Designing a minibinder against a Bacillota nuclease domain

The starting design is an 84-residue helical minibinder that rests mainly its first and fourth helices on the target, a Phage-Barnase-EndoU-ColicinE5/D-RelE like nuclease 2 domain-containing protein from Bacillota. All structures and binding effects described here are predicted by computation, and none has been measured.

Target sequence: MFIPKRNDNNRPYLWVTKNPLDTEVALTVETYESHIIGDHQNDLSRELVLPYVKGVIEQPRFIYCDKDYEKNKRVRYTDQVYLEQFGKIQNLVIIVDTDRYPNEIVTWMVKSNTKQEIIKGKGGLIYDSRAKDNK

Starting binder: LNPLRFVIDFIDDVIDELGAKEDDEVIKVLEKAKSGEYVDELMERFAKALENYNLSEEEKEAYKERVRKTYFFTIDHYIEELRQ

Predicted complex (target, then binder):
Amino acid sequence: MFIPKRNDNNRPYLWVTKNPLDTEVALTVETYESHIIGDHQNDLSRELVLPYVKGVIEQPRFIYCDKDYEKNKRVRYTDQVYLEQFGKIQNLVIIVDTDRYPNEIVTWMVKSNTKQEIIKGKGGLIYDSRAKDNK
Amino acid sequence: LNPLRFVIDFIDDVIDELGAKEDDEVIKVLEKAKSGEYVDELMERFAKALENYNLSEEEKEAYKERVRKTYFFTIDHYIEELRQ
């Protein structure tokens, strides 16, 4: 059982949305300014994918456990995106901590190799958009 | 409405229906897809999906053009990736 973090009201959000499991996920202003833009100023792909991030949270291809899942209940959302500026399909990976409410985006990465992202998640697969469940 | 997700799901469905599992089998399916064998089915399904949205005819034609372009581009991407 997690002890919830207090004082989340002091952290302004750019937005809050829901994943396909009806769980709220937020992007904080601080995360965007400090970790997405501020830490990676030479990586334009991180800014260019911002319009896709909310959509991938809402309808990801996969959600799976990150290597650090036991620490923060950290997970990865992933989907493929097309960045016309690069003329390539790339893999958007969004890192989310689920030990708090709403769940919070930590960072995201844009990768040109779209294979094998799931194999890195030792804690297993949480969501598969193509799974044949009995809906 | 996401044309790339629609195309990728369509291609994955074709691969699954044909039972291709190994990379060389998947590449053969993708080469058939590249020749245009599945394009009519793709466009029929996409046109049907577009009916669920309140779109102008101009918007519908733009989405159709996008999905067709995305289909061939996605196939080339996957073939290159599998051959690495």
């Amino acid at each position: 059982m997690f002890i919830p973090k207090r004082n989340d009201n002091n952290r302004p959000y750019l937005w809050v949305t829901k994943n396909p499991l009806d769980t709220e996920v937020a992007l904080t202003v601080e995360t965007y300014e400090s970790h997405i833009i501020g830490d990676h100023q030479n990586d334009l792909s991180r800014e260019l994918v911002l319009p896709y991030v909310k959509g991938v949270i809402e309808q990801p291809r996969f959600i799976y456990c990150d290597k650090d899942y036991e620490k923060n209940k950290r997970v990865r959302y992933t989907d493929q995106v097309y960045l016309e500026q690069f003329g390539k399909i790339q893999n958007l990976v969004i890192i989310v901590d689920t030990d708090r409410y709403p769940n919070e985006i930590v960072t995201w990465m844009v990768k040109s190799n779209t294979k094998q992202e799931i194999i890195k998640g030792k804690g297993g697969l949480i969501y598969d958009s193509r799974a044949k469940d009995n809906k | 409405l996401n044309p790339l997700r629609f195309v990728i799901d369509f291609i994955d469905d074709v691969i699954d229906e044909l039972g291709a599992k190994e990379d060389d089998e998947v590449i053969k399916v993708l080469e058939k897809a590249k020749s245009g064998e599945y394009v009519d089915e793709l466009m029929e399904r996409f046109a049907k999906a577009l009916e669920n949205y309140n779109l102008s005819e101009e918007e519908k034609e733009a989405y159709k053009e996008r999905v067709r372009k995305t289909y061939f581009f996605t196939i080339d991407h996957y073939i290159e990736e599998l051959r690495q």

On helix 1, the binder's Leu4 lies against the target's strand residues Val81, Tyr82 and Ile89. Binder Arg5 pairs with target Asp79, while binder Asp9, Asp12, Asp13 and Asp16 gather around target Arg130. On helix 4, Phe73 covers the target's Tyr82, Lys88 and Ile89, Tyr78 hydrogen-bonds to its Gln80, and His77 and Glu81 to its Thr114. From helix 2, Asp23 reaches target Lys115. All mutations are in the binder, and each mutant is made from, and compared with, the best design so far.

1. What do Leu4→Ile, Arg5→His and Ile8→Thr do together? The mutant is far inferior by the score, and no reliable pose emerges. These helix 1 residues met the target's strands. Histidine probably cannot replace arginine's salt bridge to target Asp79, and threonine offers target Gln80 less nonpolar surface, but the three effects cannot be separated.

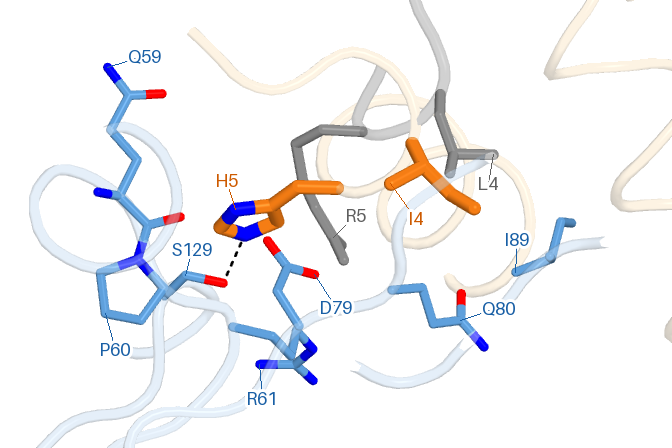
Arg5→His and Leu4→Ile near target Arg61, Asp79 and Ile89, with old side chains gray, new ones orange and target residues blue. Here and below, any dashes link polar atoms that lie close in one sampled model; the text counts only contacts that most of the models share.

2. How does the design fare with Asp13→Tyr, Phe73→Leu and Glu81→Phe? It comes out inferior by the score, with its placement uncertain. Tyrosine gives up the charge that paired with target Arg130, and leucine replaces a ring on the strands. Phenylalanine's side chain cannot make Glu81's hydrogen bonds to target Thr114 and Lys115. Any of these could contribute.

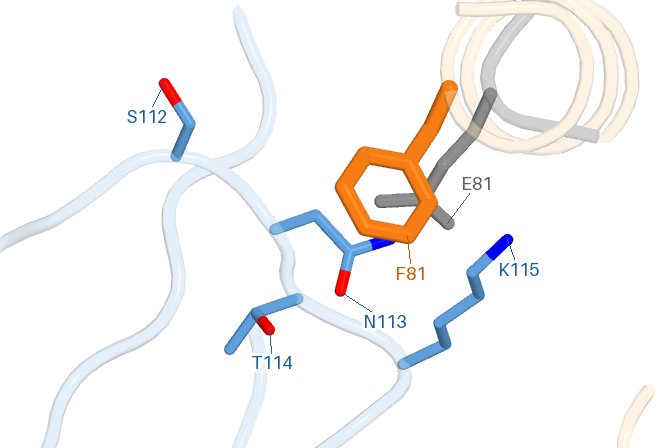
Glu81→Phe beside target Ser112, Asn113, Thr114 and Lys115.

3. What follows from Asp23→Tyr, Arg66→Leu and Phe73→Val? The score is about level, and the starting design stays. Position 23 loses its salt bridge to target Lys115, and position 66 its faint contact. Val73 still touches target Tyr82 and Ile89, though not Lys88. The binder shifts, bringing its N-terminus against target Gly55, Glu58 and Gln59, which may offset the losses.

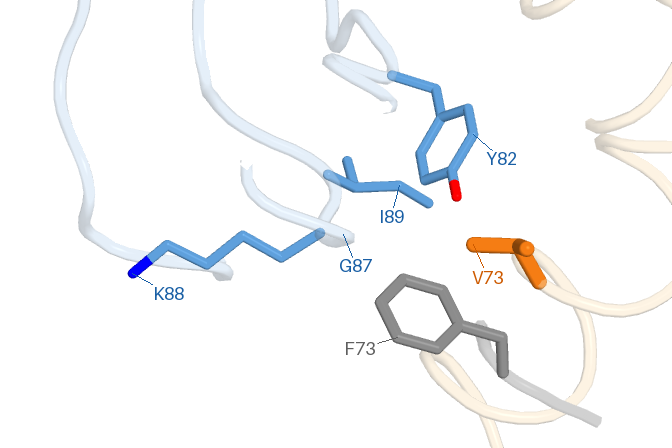
Phe73→Val beside target Tyr82, Lys88 and Ile89.

4. What is the effect of Arg5→Glu, Ile8→Val and Phe73→Leu? By the score, the result is far inferior, and it has no dependable pose. Glu5 might seem to suit the target's nearby Arg61, but it puts a negative charge where arginine paired with target Asp79. That reversal is a plausible cause, alongside two smaller nonpolar side chains.

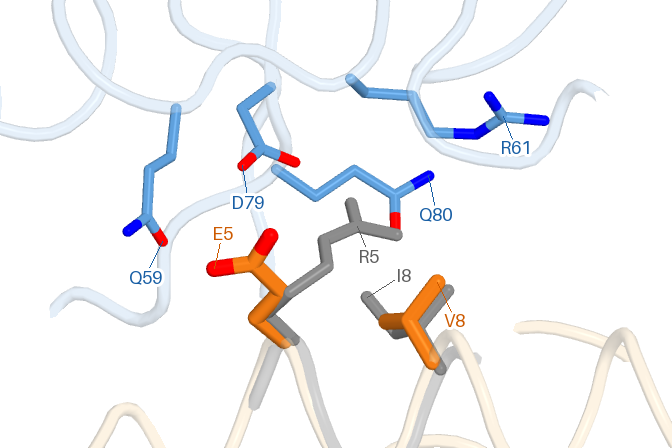
Arg5→Glu and Ile8→Val near target Arg61, Asp79 and Gln80, with the mutant laid onto the earlier pose.

5. Where do Arg5→Phe, Asp16→Ser and Phe73→Tyr leave the design? They leave it far inferior by the score, without a trustworthy placement. Helix 1 gives up the charges that paired with target Asp79 and Arg130, while helix 4 gains a hydroxyl at a largely nonpolar contact. No single mutation can be blamed.

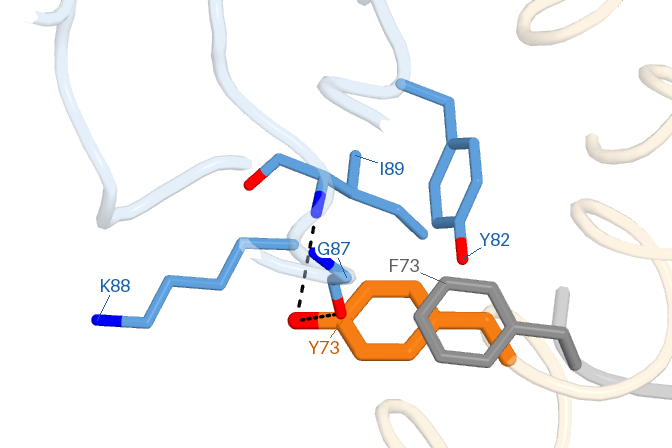
Phe73→Tyr beside target Tyr82, Gly87, Lys88 and Ile89.

6. What does Asp16→Gln do alone? This mutant is superior by the score and becomes the best design so far. Gln16 has no lasting target contact, and the salt bridge to target Arg130 passes to binder Asp9. Binder Asp23 loses its pairing with target Lys115. Perhaps Arg130 already has enough acidic partners, though the contacts do not clearly explain the gain.

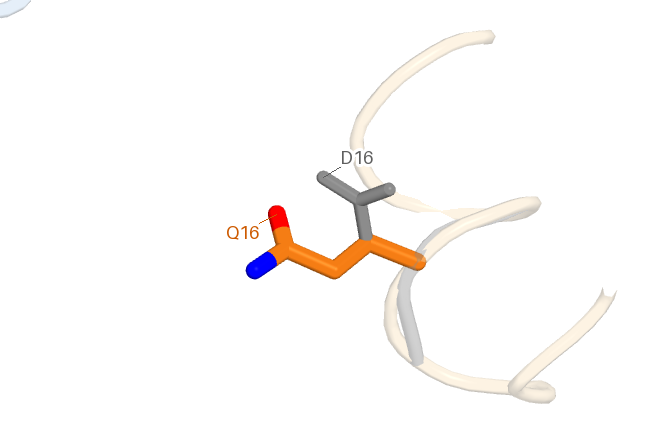
Asp16→Gln, with the old binder laid onto the new pose and no target residue near enough to draw.

7. What happens with Ile8→Ala, Asp12→Ile and Glu81→Gln? The score rates the mutant superior, and all three carry forward. Ala8 only grazes target Gln80, against which binder Tyr78 now packs. Ile12 lies on target Glu117 and Arg130, where aspartate had little contact left. Gln81 hydrogen-bonds to the backbone of target Ser112, Thr114 and Lys115, whereas glutamate had come to hold only Thr114. An amide both donates and accepts hydrogen bonds, which may suit this stretch, but the credit is shared.

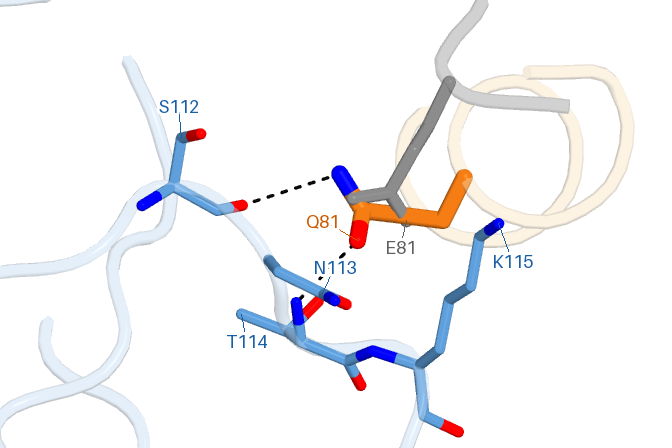
Glu81→Gln beside target Ser112, Asn113, Thr114 and Lys115.

8. How do Tyr78→Leu and Gln84→Asp compare? The pair is far inferior by the score, and the pose becomes uncertain. Tyr78 hydrogen-bonded to target Gln80 and packed against target Glu117 and Ile118, whereas the terminal Gln84 only brushed target Lys115. Leucine has neither ring nor polar group, making position 78 the likelier cause.

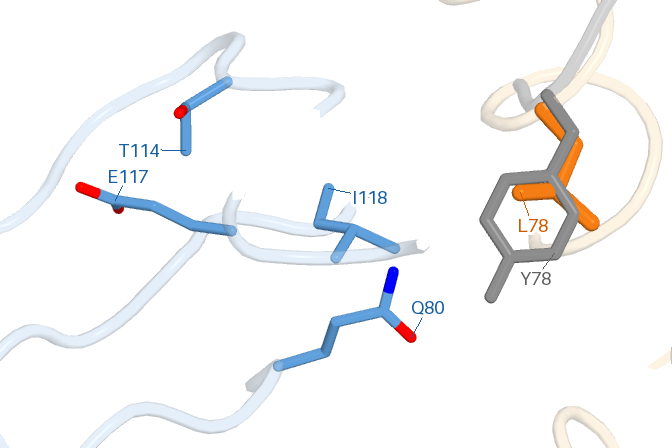
Tyr78→Leu among target Gln80, Thr114, Glu117 and Ile118.

9. What comes of Ile12→Lys and Gln81→Leu? The score marks this mutant inferior. Lys12 gains a salt bridge to target Glu117 but sits near the like charge of target Arg61, and binder Arg5 loses its own bridge to Glu117. Leu81 packs against target Asn113, Thr114 and Ile118 without glutamine's backbone hydrogen bonds. Either trade could account for the decline.

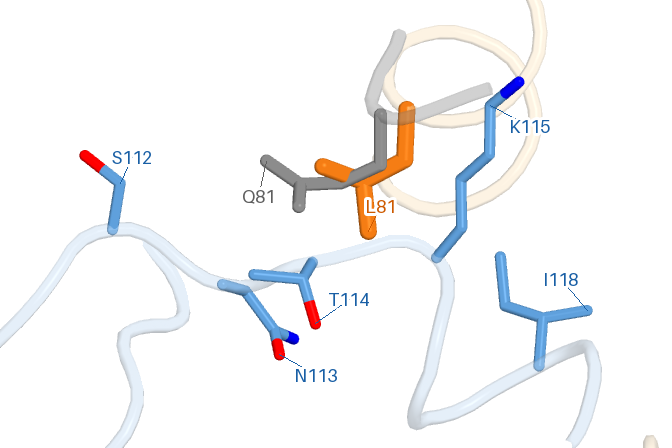
Gln81→Leu beside target Asn113, Thr114, Lys115 and Ile118.

10. What do Gln16→Asp and Tyr78→Trp bring? Superior by the score, this becomes the best design so far. The restored Asp16 turns a hydrogen bond with target Arg130 into a salt bridge. Trp78 keeps the hydrogen bond to target Gln80 and packs against target Ile119, while binder Asp23 pairs with target Lys115 and Lys120. Since removing Asp16 helped earlier, tryptophan may drive the gain, or aspartate may suit its new surroundings.

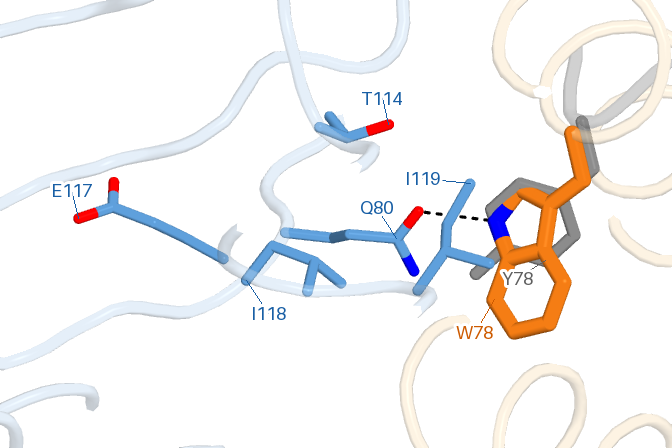
Tyr78→Trp among target Gln80, Ile118 and Ile119.

11. What about Thr74→Ser on its own? It proves far inferior by the score. Both side chains only skim target Ile89, so the direct contact explains little. Elsewhere, binder Asp23 loses both salt bridges and His77 stops packing on target Thr114. The missing methyl group may help seat helix 4.

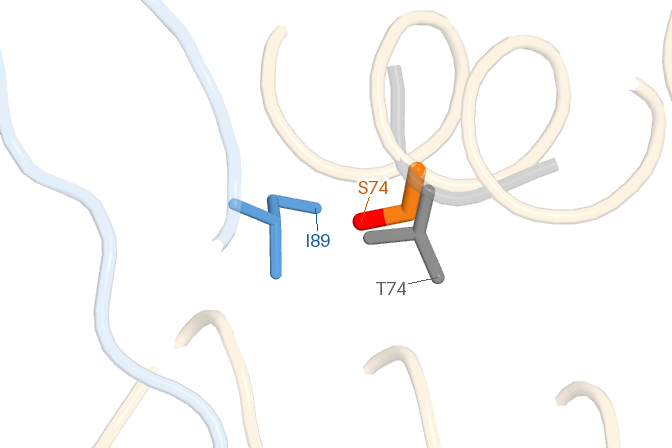
Thr74→Ser beside target Ile89.

12. How does Tyr63→Leu change things? The mutant is far inferior by the score. Neither residue at this helix 4 position holds a contact with the target, and the only loss is binder Gln81's packing on target Ile119. The contacts do not explain so large a drop; tyrosine may support the binder's own fold.

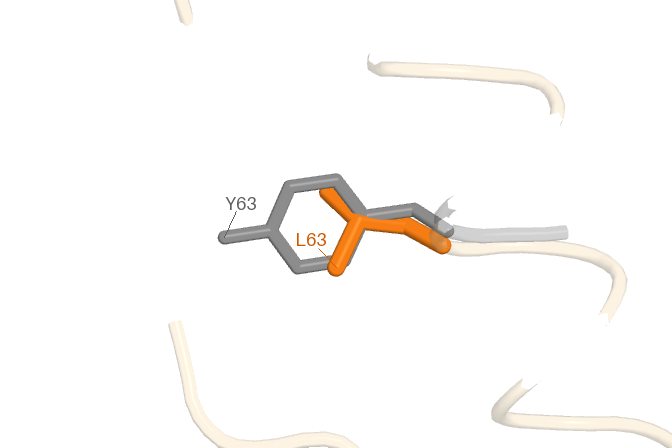
Tyr63→Leu, with no target residue near enough to draw.

13. What results from Arg5→Trp, Ile12→Gln and Leu82→Tyr? The score is far inferior, and no credible pose is found. Arg5 had bonded to the backbone of target Gln59 and Pro60 and paired with Asp79, a combination tryptophan is unlikely to reproduce. Ile12's packing on target Arg130 and Leu82's on target Lys115 and Lys120 are also at stake.

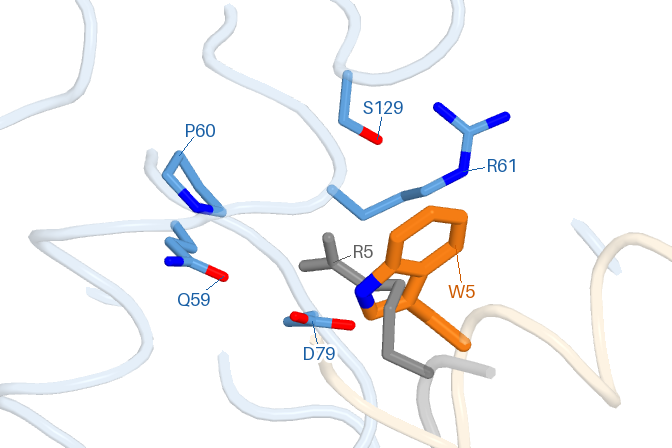
Arg5→Trp near target Gln59, Pro60, Arg61 and Asp79.

14. How do Asp9→Thr, Ala20→Gln and Phe73→Asp perform? They yield a far inferior design by the score, with an unsettled pose. Threonine cannot form Asp9's salt bridge to target Arg130, and Asp73 puts a charge where a ring covered target Tyr82 and Ile89. Both look more costly than changing Ala20, a loop residue with no lasting target contact.

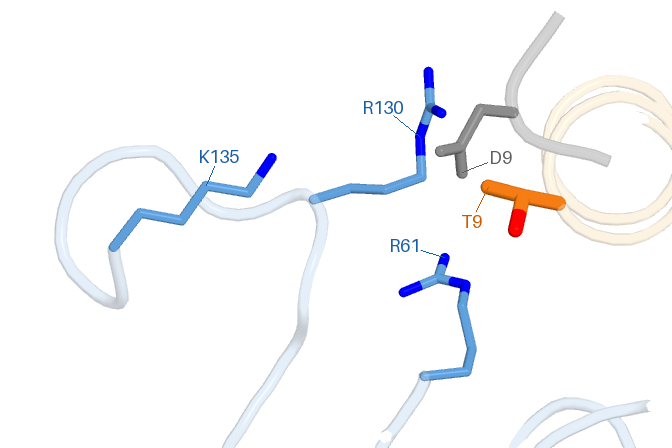
Asp9→Thr near target Arg61, Arg130 and Lys135.

15. What is the outcome of Asp9→Asn and Asp23→Ala? By the score, it is far inferior. Asn9 keeps the backbone hydrogen bond to target Arg130 but loses the salt bridge. Ala23 gives up the bridges to target Lys115 and Lys120. Charge probably matters at one or both sites, although an earlier mutant stayed level without Asp23.

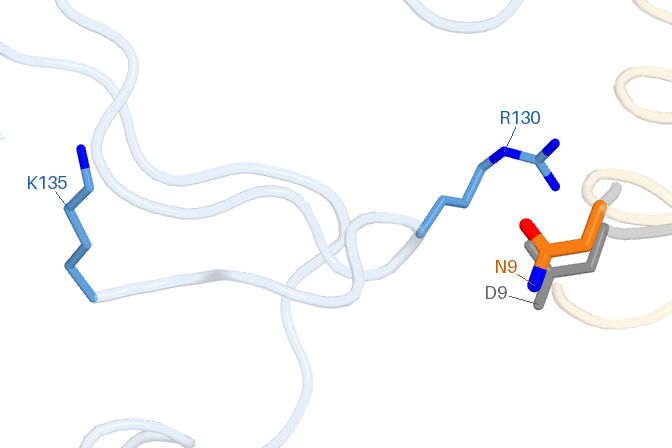
Asp9→Asn beside target Arg130 and Lys135.

16. What does Phe73→Tyr do by itself? The score shows it to be far inferior. Phenylalanine touched target Tyr82, Gly87, Lys88 and Ile89, and tyrosine retains only Tyr82. Binder Trp78 and Gln81 also lose contacts. The added hydroxyl probably fits this patch poorly and unsettles helix 4.

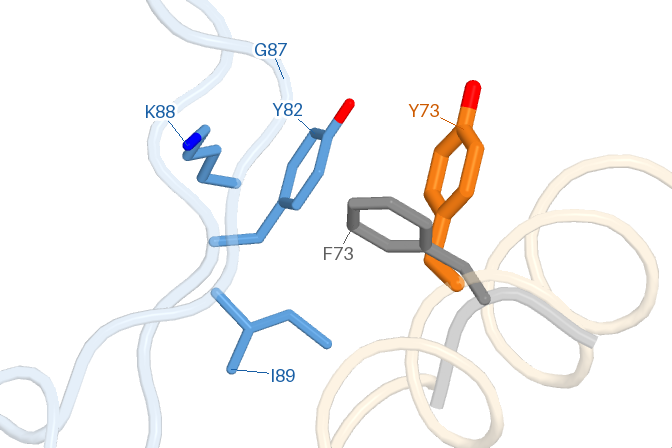
Phe73→Tyr against target Tyr82, Gly87, Lys88 and Ile89.

17. Where do Ile12→Phe, Asp13→Glu and Trp78→Val lead? The mutant is far inferior by the score and cannot be placed reliably. The first two enlarge side chains that met target Arg130, possibly crowding it. Valine cannot supply tryptophan's hydrogen bond to target Gln80 and probably falls short of target Ile119. Their separate costs are unknown.

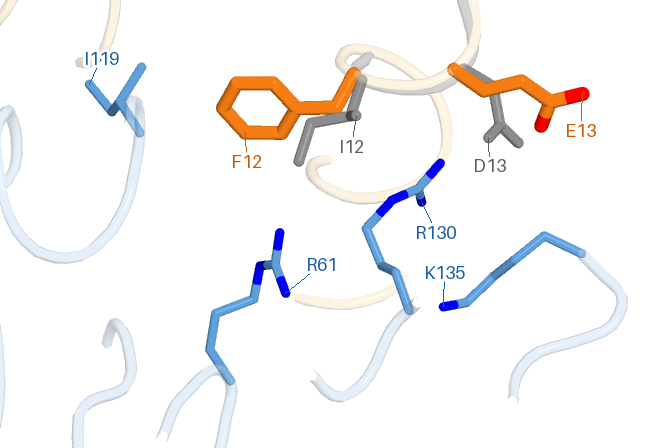
Ile12→Phe and Asp13→Glu near target Arg61, Ile119 and Arg130, with the mutant laid onto the earlier pose.

18. How does the binder respond to Arg5→Lys, Asp9→Glu and Leu82→Trp? Its score is far inferior, and its pose is in doubt. The charges facing target Asp79 and Arg130 are preserved, but lysine has fewer hydrogen-bond donors and glutamate reaches farther. Geometry may therefore matter, or tryptophan may be too bulky beside target Lys115 and Lys120.

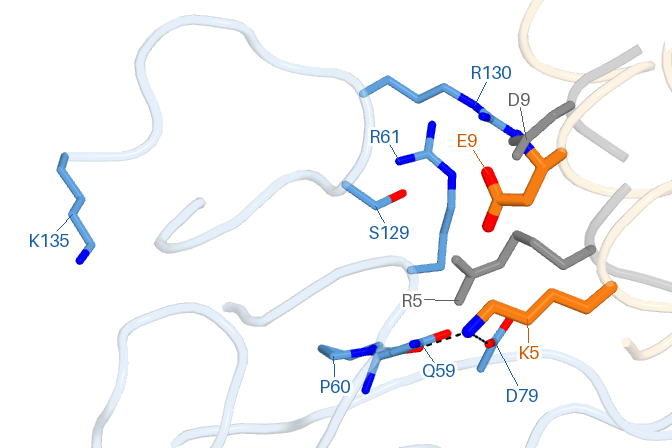
Arg5→Lys and Asp9→Glu near target Gln59, Asp79 and Arg130.

19. What do Asp9→Trp and Ile12→Asp produce? The result is far inferior by the score, with no convincing pose. A bulky ring replaces the acid paired with target Arg130, and an acid returns where isoleucine packed against it. Earlier designs accommodated Asp12, so Trp9 is the stronger suspect.

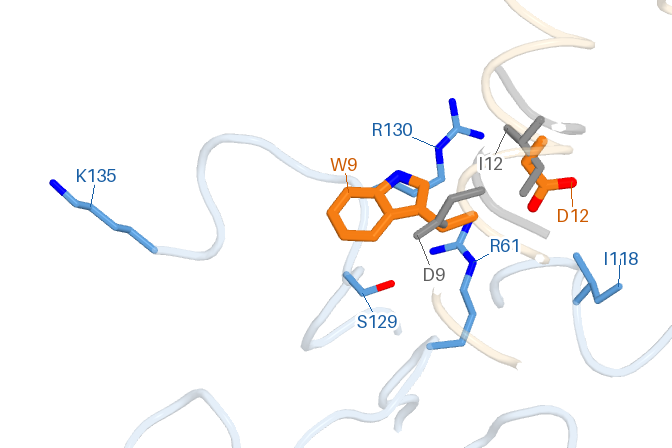
Asp9→Trp and Ile12→Asp near target Arg61, Ser129 and Arg130.

The best design overall is mutant 10, which carries Ile8→Ala, Asp12→Ile, Tyr78→Trp and Glu81→Gln, with position 16 back to aspartate. It is far superior to the start by the score, and its interface is predicted with confidence.

Final binder: LNPLRFVADFIIDVIDELGAKEDDEVIKVLEKAKSGEYVDELMERFAKALENYNLSEEEKEAYKERVRKTYFFTIDHWIEQLRQ

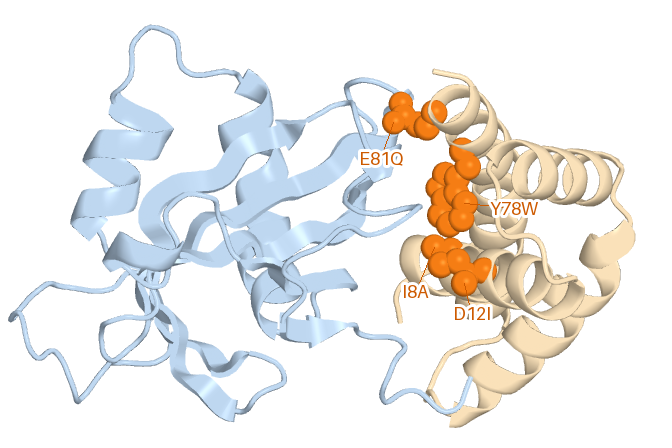
The final complex, with the target pale blue, the binder pale orange and side chains that differ from the start as orange spheres.

On helix 1, the predictions favor nonpolar Leu4 against the target's strands, Arg5 facing its Asp79, and Asp9 and Asp13 paired with its Arg130. A small Ala8 and nonpolar Ile12 accompany them, while the preference at position 16 is unsettled. From helix 2, Asp23 complements the target's Lys115 and Lys120.

On helix 4, they favor phenylalanine at 73 over the target's Tyr82 and Ile89, a hydrogen-bonding aromatic at 78 for its Gln80, and an amide at 81 for its backbone from Ser112 to Lys115. Binder His77 and Leu82 complete this contact.

The clearest mutations to avoid are Phe73→Tyr, Thr74→Ser and Tyr63→Leu, each costly alone, although the last two positions have little or no target contact. Replacing Arg5 or Asp9, or putting a small aliphatic residue at 78, also looks unfavorable for predicted binding, but those changes were only tested in combination.